# Nanobody design against an NTF2 family protein

The target was a nuclear transport factor 2 family protein from Acidobacteriota, possibly a single domain of it.

Target sequence: MIRWPALAACVVLSAAPPAAVPPEAVVQKQVEAYNAHDLNAFAACYAPDIEFRTMAGAVNPEKGLAALKKGYGELFKAYPTLRVKILKRITQGAFVIDQEQAEGMGPKPITVTAIYEVSEGKIVRVWFIEG

Starting nanobody: QVQLVESGGGLVQSGDSLRLSCTASGRNFGIVRMGWYRQAPGKRRELVADISLDGTPNYADSVKGRFTISRDNTKDTVYLQMNSLKPEDTAVYYCNANDAFINRSYWGKGTQVTVSS

Predicted structure:
Amino acid sequence: MIRWPALAACVVLSAAPPAAVPPEAVVQKQVEAYNAHDLNAFAACYAPDIEFRTMAGAVNPEKGLAALKKGYGELFKAYPTLRVKILKRITQGAFVIDQEQAEGMGPKPITVTAIYEVSEGKIVRVWFIEG
Amino acid sequence: QVQLVESGGGLVQSGDSLRLSCTASGRNFGIVRMGWYRQAPGKRRELVADISLDGTPNYADSVKGRFTISRDNTKDTVYLQMNSLKPEDTAVYYCNANDAFINRSYWGKGTQVTVSS
Repeated sequence: MIRWPALAACVVLSAAPPAAVPPEAVVQKQVEAYNAHDLNAFAACYAPDIEFRTMAGAVNPEKGLAALKKGYGELFKAYPTLRVKILKRITQGAFVIDQEQAEGMGPKPITVTAIYEVSEGKIVRVWFIEG
Repeated sequence: QVQLVESGGGLVQSGDSLRLSCTASGRNFGIVRMGWYRQAPGKRRELVADISLDGTPNYADSVKGRFTISRDNTKDTVYLQMNSLKPEDTAVYYCNANDAFINRSYWGKGTQVTVSS
């Protein structure tokens, strides 16, 4: 008569890691900071080695958080009524693609499309498509 | 797209003056800084002067007191008045525009400035 030993399933409950910040939530936070002209909150959404790239793949030689804060700081100072509205958003994996309408720089709204790559809760790369 | 068209380079003698100009065309909103860089043979490209949209200038130490940058926003044009030129000012001078809306730099093709002794 063969006795099978009862195997107790030991469910090890470990603390769940903090929930990953979805890429869309990171990009939405930077839109809100942009529209508030809150330069520090805006920069906080970006990785320290943030790169802006052309569609051909060339990297803007002025990269990183210091260059980002200088450029967007000058932009917000020059255009105090500048605001963006997200017309359409696509999310796929680490990418968020926003069709943005900017008002407050000239007599007519300007539409651009931004492609954001998010890694570890920060924007690491941005591409723009002008229309 | 923004295109930059430079003019005013040439061959001059030590002590002479030149005036460079650069006009931006295309989408000009969002260009918050324009300026001039130069590159001598075998050297890195260096800032000469730039100017913000509000007209606040910034100069490299090597050109302070000799060069004056100015900007006409109605023409989207930046000027560099270069006085008391020296042989060491010999370089290709490049117009630069910083488009902060899409965080992109644009560069002109460059204009040669040659200062003979």

The site combined a helical stretch (target Ala67 to Ala78), strand residues including Phe52, Val112 and Phe128, and loops bearing Tyr79, Met105 and Glu130. All structures and outcomes here are model predictions, untested by experiment.

Residues are numbered sequentially along each chain, without an antibody scheme. Mutations always belong to the binder, and each design was compared with the template, the best design up to that point.

## CDR1 and the CDR3 tip

The first design combined Phe29→Tyr, Gly30→Ala and Asn103→Gln. Phe29 had rested on target Met105 to Pro107, Gly30's backbone had hydrogen-bonded to target Tyr79, and Asn103 had met target Phe52 and Asn60. It ranked better and became the template. Tyr29 shifted to target Ile110, Val112 and Glu130, hydrogen-bonding to the Gly131 backbone, while Gln103 reached target Gly71 and Tyr72. Either change may have helped.

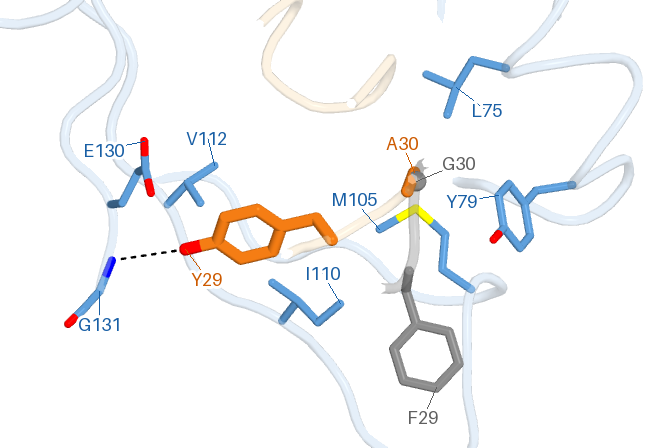
Phe29→Tyr and Gly30→Ala are shown near target Tyr79, Ile110 and Glu130, with old side chains gray, new ones orange and target residues blue. Dashes in these pictures mark polar contacts in a single prediction; the text follows the consensus of the predictions, so the two can differ.

Next came Leu53→Tyr in CDR2, with Asn98→Phe and Phe101→Leu in CDR3. Leu53 had grazed target Ala78 and Tyr79, Asn98 had lacked a steady partner, and Phe101 had lain among target Leu75, Ala102, Met105 and Val112. Predicted binding was essentially unchanged, and the template stayed. Tyr53 settled on target Ala78 and Phe98 on Gly71, but Leu101 kept only Met105, so gains and losses may have cancelled.

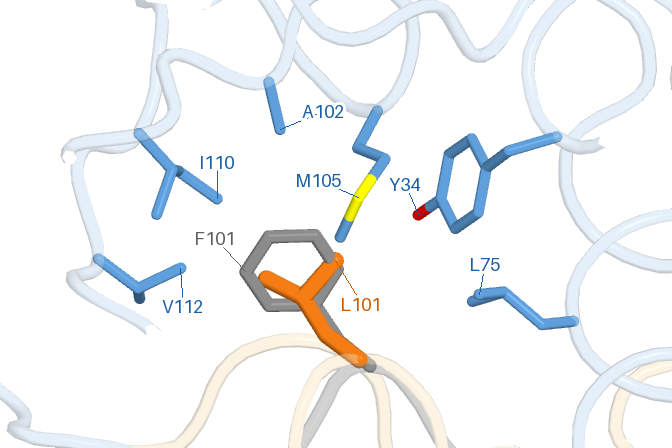
Phe101→Leu is shown with target Leu75, Met105 and Val112.

Val32→Arg, Phe101→Val, Ile102→Lys and Gln103→Trp were tried together. Val32 had skimmed the target helix, Phe101 had occupied its hydrophobic patch, Ile102 had met target Phe128 and Glu130, and Gln103 had met Phe52, Gly71 and Tyr72. The design ranked far worse. Arg32 formed salt bridges with target Glu62 and Glu74, and Trp103 spread widely, but the pose shifted and Tyr29 lost its hydrogen bond. The larger side chains may have displaced the binder.

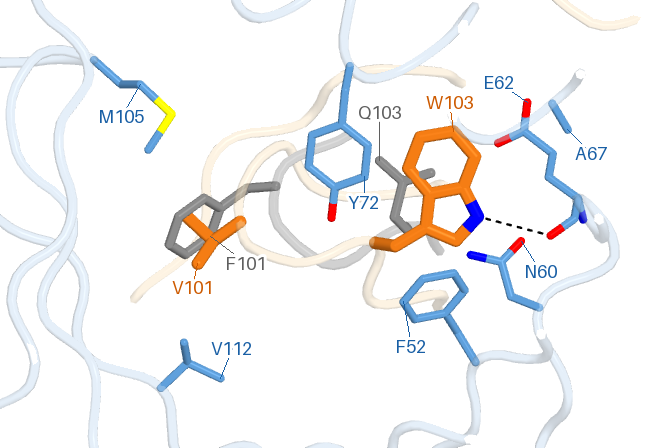
Gln103→Trp and Phe101→Val are shown with target Phe52, Tyr72 and Val112.

Another design carried Tyr29→Phe, Leu53→Ile, Asp54→Glu and Gln103→Val. Tyr29 had bonded to target Gly131, Leu53 had grazed Ala78, Asp54 had paired with Lys77, and Gln103 had lain against Phe52. It ranked about level and was not kept. The hydrogen bond and salt bridge disappeared, perhaps offset by Ile53 resting on target Ala78 and Val103 reaching Phe128.

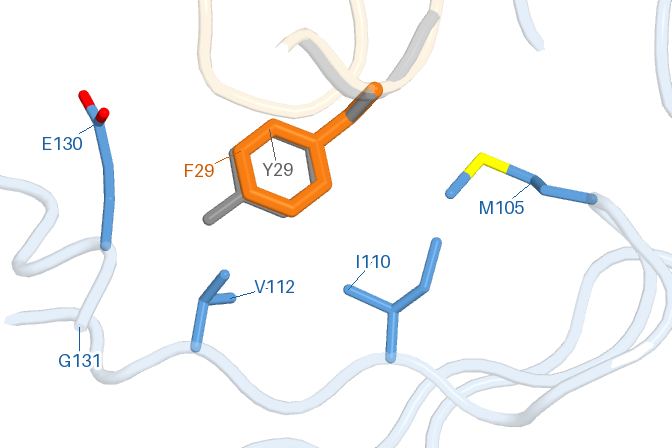
Tyr29→Phe is shown with target Ile110, Glu130 and Gly131.

Tyr29→Phe and Phe101→Leu were then joined by Gln103→Gly, altering residues that had touched target Ile110, Met105 and Phe52, respectively. Predicted binding was greatly reduced. The model could not place the binder reliably. Since the first two mutations had appeared in neutral designs, losing the side chain at 103 was a plausible cause, as was the combination.

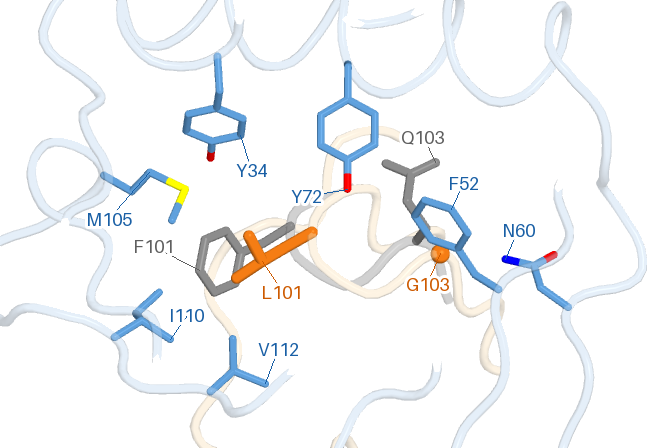
Phe101→Leu and Gln103→Gly are shown with target Phe52, Tyr72 and Met105.

## The helix and the hydrophobic patch

Leu53→Glu, Asp54→Asn, Phe101→Tyr and Arg104→Lys followed. Leu53 had bordered target Ala78 and Phe101 the hydrophobic patch, while Asp54 and Arg104 had formed salt bridges with target Lys77 and Glu130. This set was predicted to impair binding. Tyr101 added a hydrogen bond to target Glu100 and Lys104 kept its bridge, but the Lys77 pairing and the contact with target Thr54 vanished. Burying a hydroxyl may also have carried a cost.

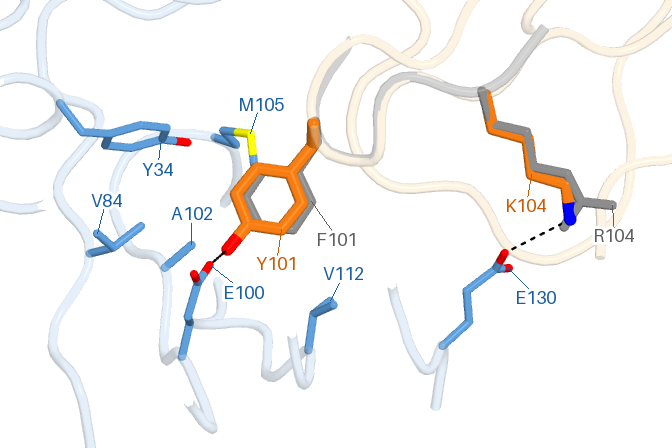
Phe101→Tyr and Arg104→Lys are shown with target Glu100, Met105 and Glu130.

Leu53→Tyr and Asn98→Phe returned, now with Ala100→Gly. Leu53 and Asn98 had made little contact, and Ala100 had rested on target Leu75. The combination was predicted to boost binding and became the template. Tyr53 covered target Ala78 and Tyr79, Phe98 met Glu62 and Gly71, and Val32 regained Glu74 and Leu75. The rings probably benefited from the small helix side chains, with Phe101 retained this time and Gly100 perhaps allowing a closer approach.

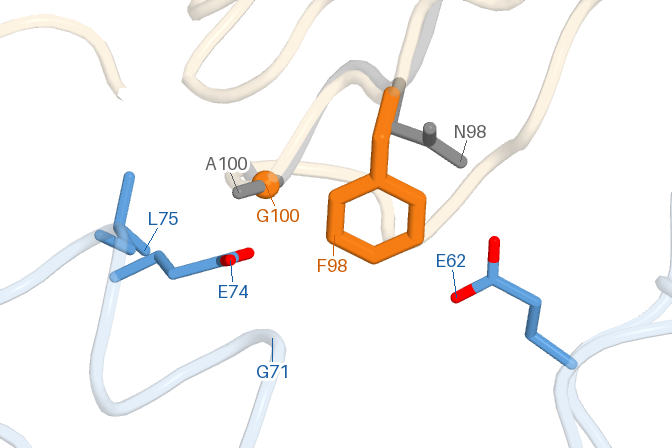
Ala100→Gly and Asn98→Phe are shown with target Glu62, Gly71 and Leu75.

Tyr29→Arg, Val32→His and Phe101→Gln replaced residues lying against target Ile110, Leu75 and Met105, respectively. The result ranked far worse. Arg29 made only glancing contact, and Gln101 lost target Ala102 and Val112. Polar side chains probably suited these greasy surfaces poorly.

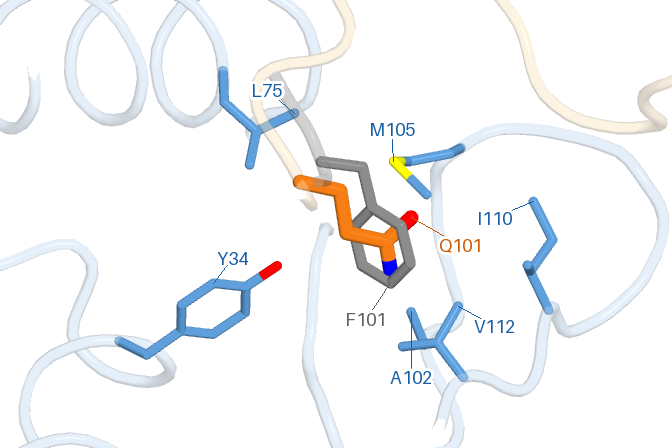
Phe101→Gln is shown with target Ala102, Met105 and Val112.

The next design held Tyr53→Phe, Gly100→Asp and Ile102→His. Tyr53 had covered target Ala78 and Tyr79, Gly100 had skirted the helix, and Ile102 had met target Phe128 and Glu130. Predicted binding was reduced. Phe53 kept its partners, but His102 lost target Phe128 and Asp100 pressed a charge against Gly71 and Leu75, both likely drawbacks.

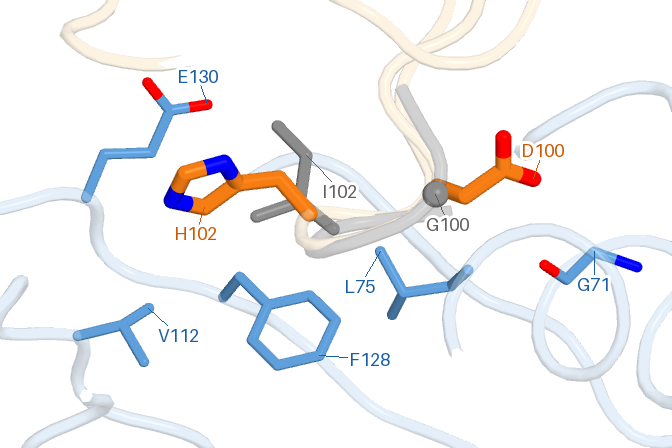
Ile102→His and Gly100→Asp are shown with target Gly71, Leu75 and Phe128.

## CDR2 and its neighbours

Ser52→Thr, Asp54→Thr, Asp99→Asn and Ser105→Asn came together. Asp54 had paired with target Lys77 and Ser105 had brushed Glu62, while the others had no steady partner. Predicted binding was improved, making this the template. Thr52 lay against target Glu74 and Thr54 against Lys77, Phe101 reached target Val84, and Tyr29 moved its hydrogen bond to Glu130. Added packing, or less negative charge near an acidic surface, could explain the gain.

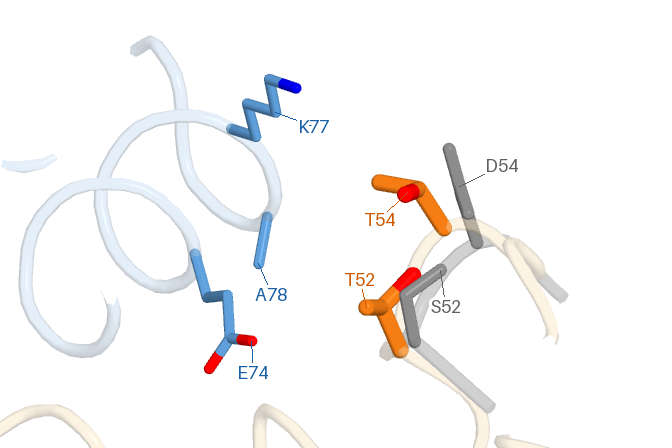
Asp54→Thr and Ser52→Thr are shown with target Glu74, Lys77 and Ala78.

Arg33→Glu, Tyr53→Asn, Phe98→Leu and Ile102→Lys were then tested. Arg33 had paired with target Glu74 despite nearby Lys70, the rings had covered target Tyr79 and Gly71, and Ile102 had met Phe128. This design ranked far worse. Glu33 and Lys102 formed salt bridges with target Lys70 and Glu130, but these apparently could not repay the lost Glu74 pairing and aromatic packing.

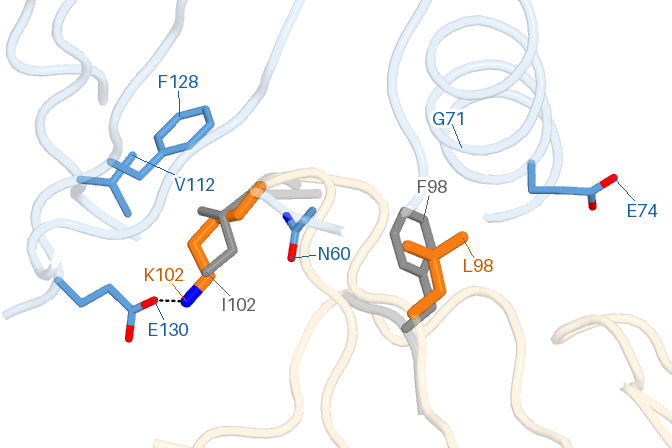
Ile102→Lys and Phe98→Leu are shown with target Gly71, Phe128 and Glu130.

Ala30→Met, Thr54→Trp and Gly100→Met enlarged residues that had adjoined target Met105, Lys77 and the helix around Gly71. They were predicted to diminish binding sharply. Trp54 reached target Ala78 and Met100 reached Leu75, but Val32 and Arg33 no longer lay against Glu74, suggesting that the bulk pushed CDR1 away.

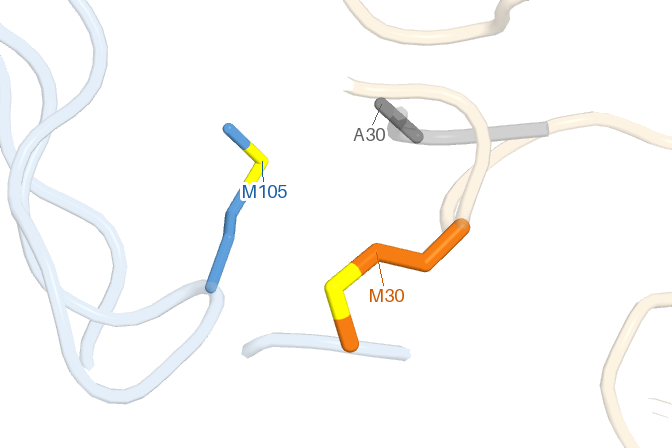
Ala30→Met is shown beside target Met105, with the old binder laid onto the new pose.

## Around Gly71 and Glu130

Tyr29→His, Phe98→Trp and Gln103→Arg changed residues that had touched target Glu130, Gly71 and Phe52, respectively. Predicted binding fell steeply. His29 lacked the Glu130 hydrogen bond, Arg103 left Gly71, and Phe101 lost target Val84. The larger CDR3 residues may have unsettled the loop.

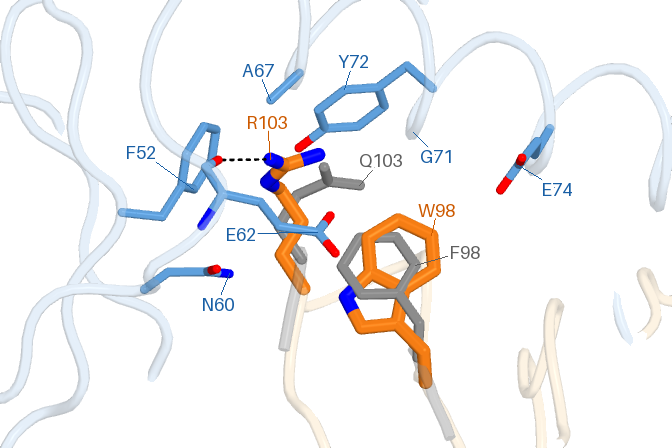
Gln103→Arg and Phe98→Trp are shown with target Phe52, Glu62 and Gly71.

Tyr29→Phe, Tyr53→Leu, Thr54→Asp and Gly100→Trp came next. The old residues had met target Glu130, Tyr79, Lys77 and, lightly, Gly71. The design ranked far worse. Asp54 restored the Lys77 salt bridge, but Trp100 lay on target Gly71 and Leu75 while Thr52 and Phe98 lost their helix contacts, consistent with crowding.

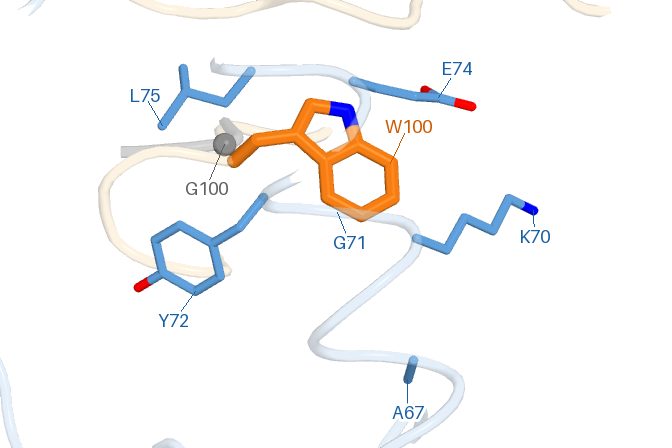
Gly100→Trp is shown with target Gly71, Tyr72 and Leu75.

Another set comprised Arg27→Gln, Tyr29→Leu, Arg33→Gln and Ile102→Leu. Arg27 and Tyr29 had bonded to target Glu130, Arg33 to Glu74, and Ile102 had rested on Phe128. It was predicted to impair binding severely. Leu102 kept its partners, so the lost salt bridges and Tyr29 contacts seemed the likelier causes.

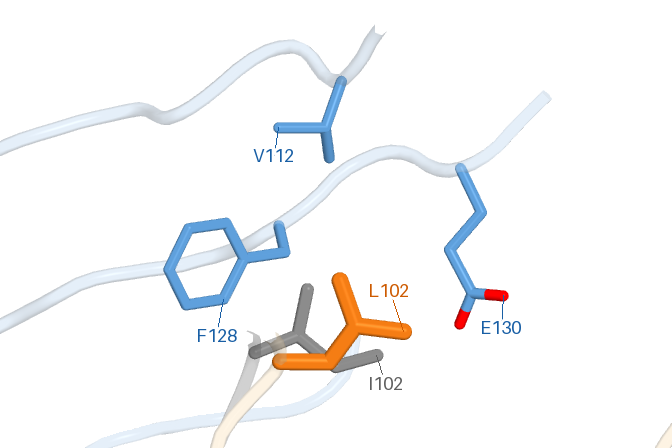
Ile102→Leu is shown with target Val112, Phe128 and Glu130.

## The patch and its rim

Ala30→Thr, Gly100→Tyr and Phe101→His altered residues beside target Met105, the helix and the hydrophobic patch, respectively. Predicted binding was much reduced. Tyr100 and His101 hydrogen-bonded to target Glu62 and Tyr34, but His101 lost Val84 and Val112, and Phe98 left Gly71. The polar bonds apparently did not replace that packing.

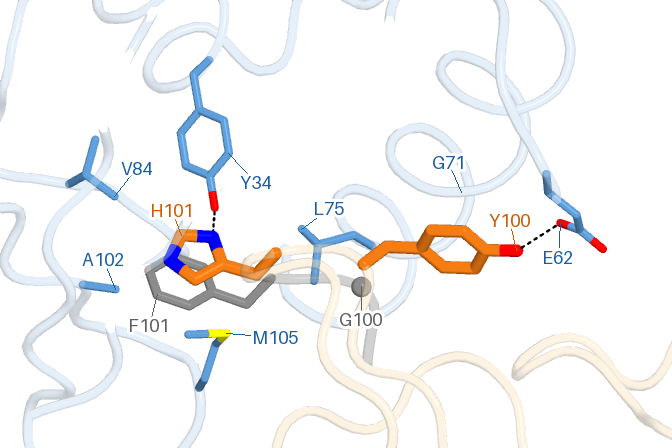
Phe101→His and Gly100→Tyr are shown with target Tyr34, Glu62 and Val84.

Val32→Met, Phe101→Tyr and Ile102→Thr replaced residues that had touched target Leu75, Val84 and Phe128, respectively. The design ranked far worse. Met32 and Tyr101 both widened their contacts, Tyr101 again bonding to target Glu100, although Tyr53 lost target Tyr79. The contacts did not explain so large a drop.

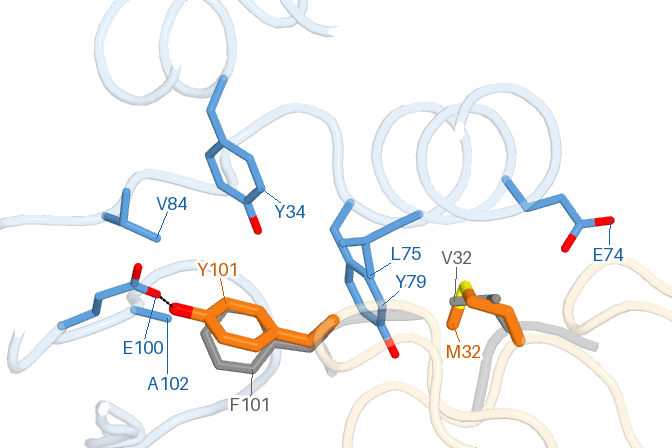
Phe101→Tyr and Val32→Met are shown with target Leu75, Val84 and Glu100.

Tyr29→Pro, Tyr53→His and Ile102→Thr changed residues that had met target Glu130, Tyr79 and Phe128, respectively. This ranked worse. His53 and Thr102 kept their partners, while Pro29 traded the Glu130 hydrogen bond for a backbone bond to target Tyr79. Reduced hydrophobic surface may have contributed.

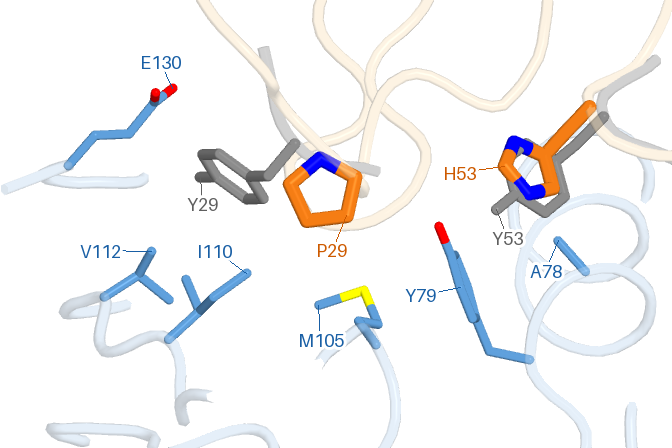
Tyr29→Pro and Tyr53→His are shown with target Tyr79, Ile110 and Glu130.

## What the predictions favored

The best design carried Phe29→Tyr, Gly30→Ala, Ser52→Thr, Leu53→Tyr, Asp54→Thr, Asn98→Phe, Asp99→Asn, Ala100→Gly, Asn103→Gln and Ser105→Asn. It ranked far better than the start, with a confidently predicted interface.

Final sequence: QVQLVESGGGLVQSGDSLRLSCTASGRNYAIVRMGWYRQAPGKRRELVADITYTGTPNYADSVKGRFTISRDNTKDTVYLQMNSLKPEDTAVYYCNAFNGFIQRNYWGKGTQVTVSS

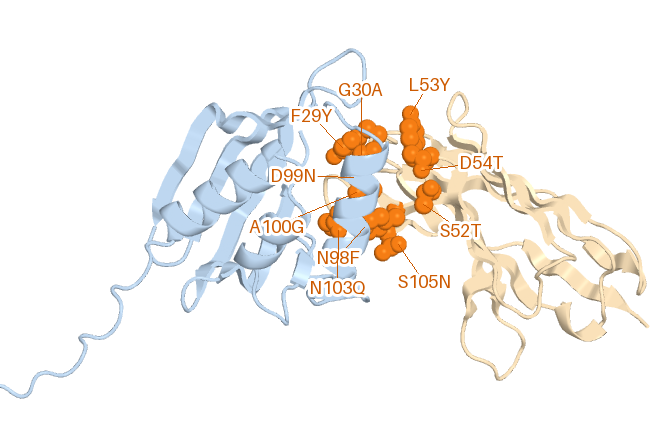
The final complex is shown with the target pale blue, the binder pale orange and side chains differing from the start as orange spheres.

No mutation was tested alone, so these preferences are inferences. The predictions favored Phe101 in the patch formed by target Val84, Ala102, Met105 and Val112, hydrophobic Ile102 against target Phe128, and Gln103 against target Phe52 and Tyr72. Along the helix, they favored aromatic rings at binder positions 53 and 98, compact Val32, Thr52 and Thr54, and glycine at 100. Binder Arg27, Arg104 and Tyr29 complemented target Glu130, while Arg33 paired with target Glu74.

The predictions argued against bulk or charge at binder position 100, polar residues at 101, glycine or very large residues at 103, and trading existing packing for new salt bridges or hydrogen bonds.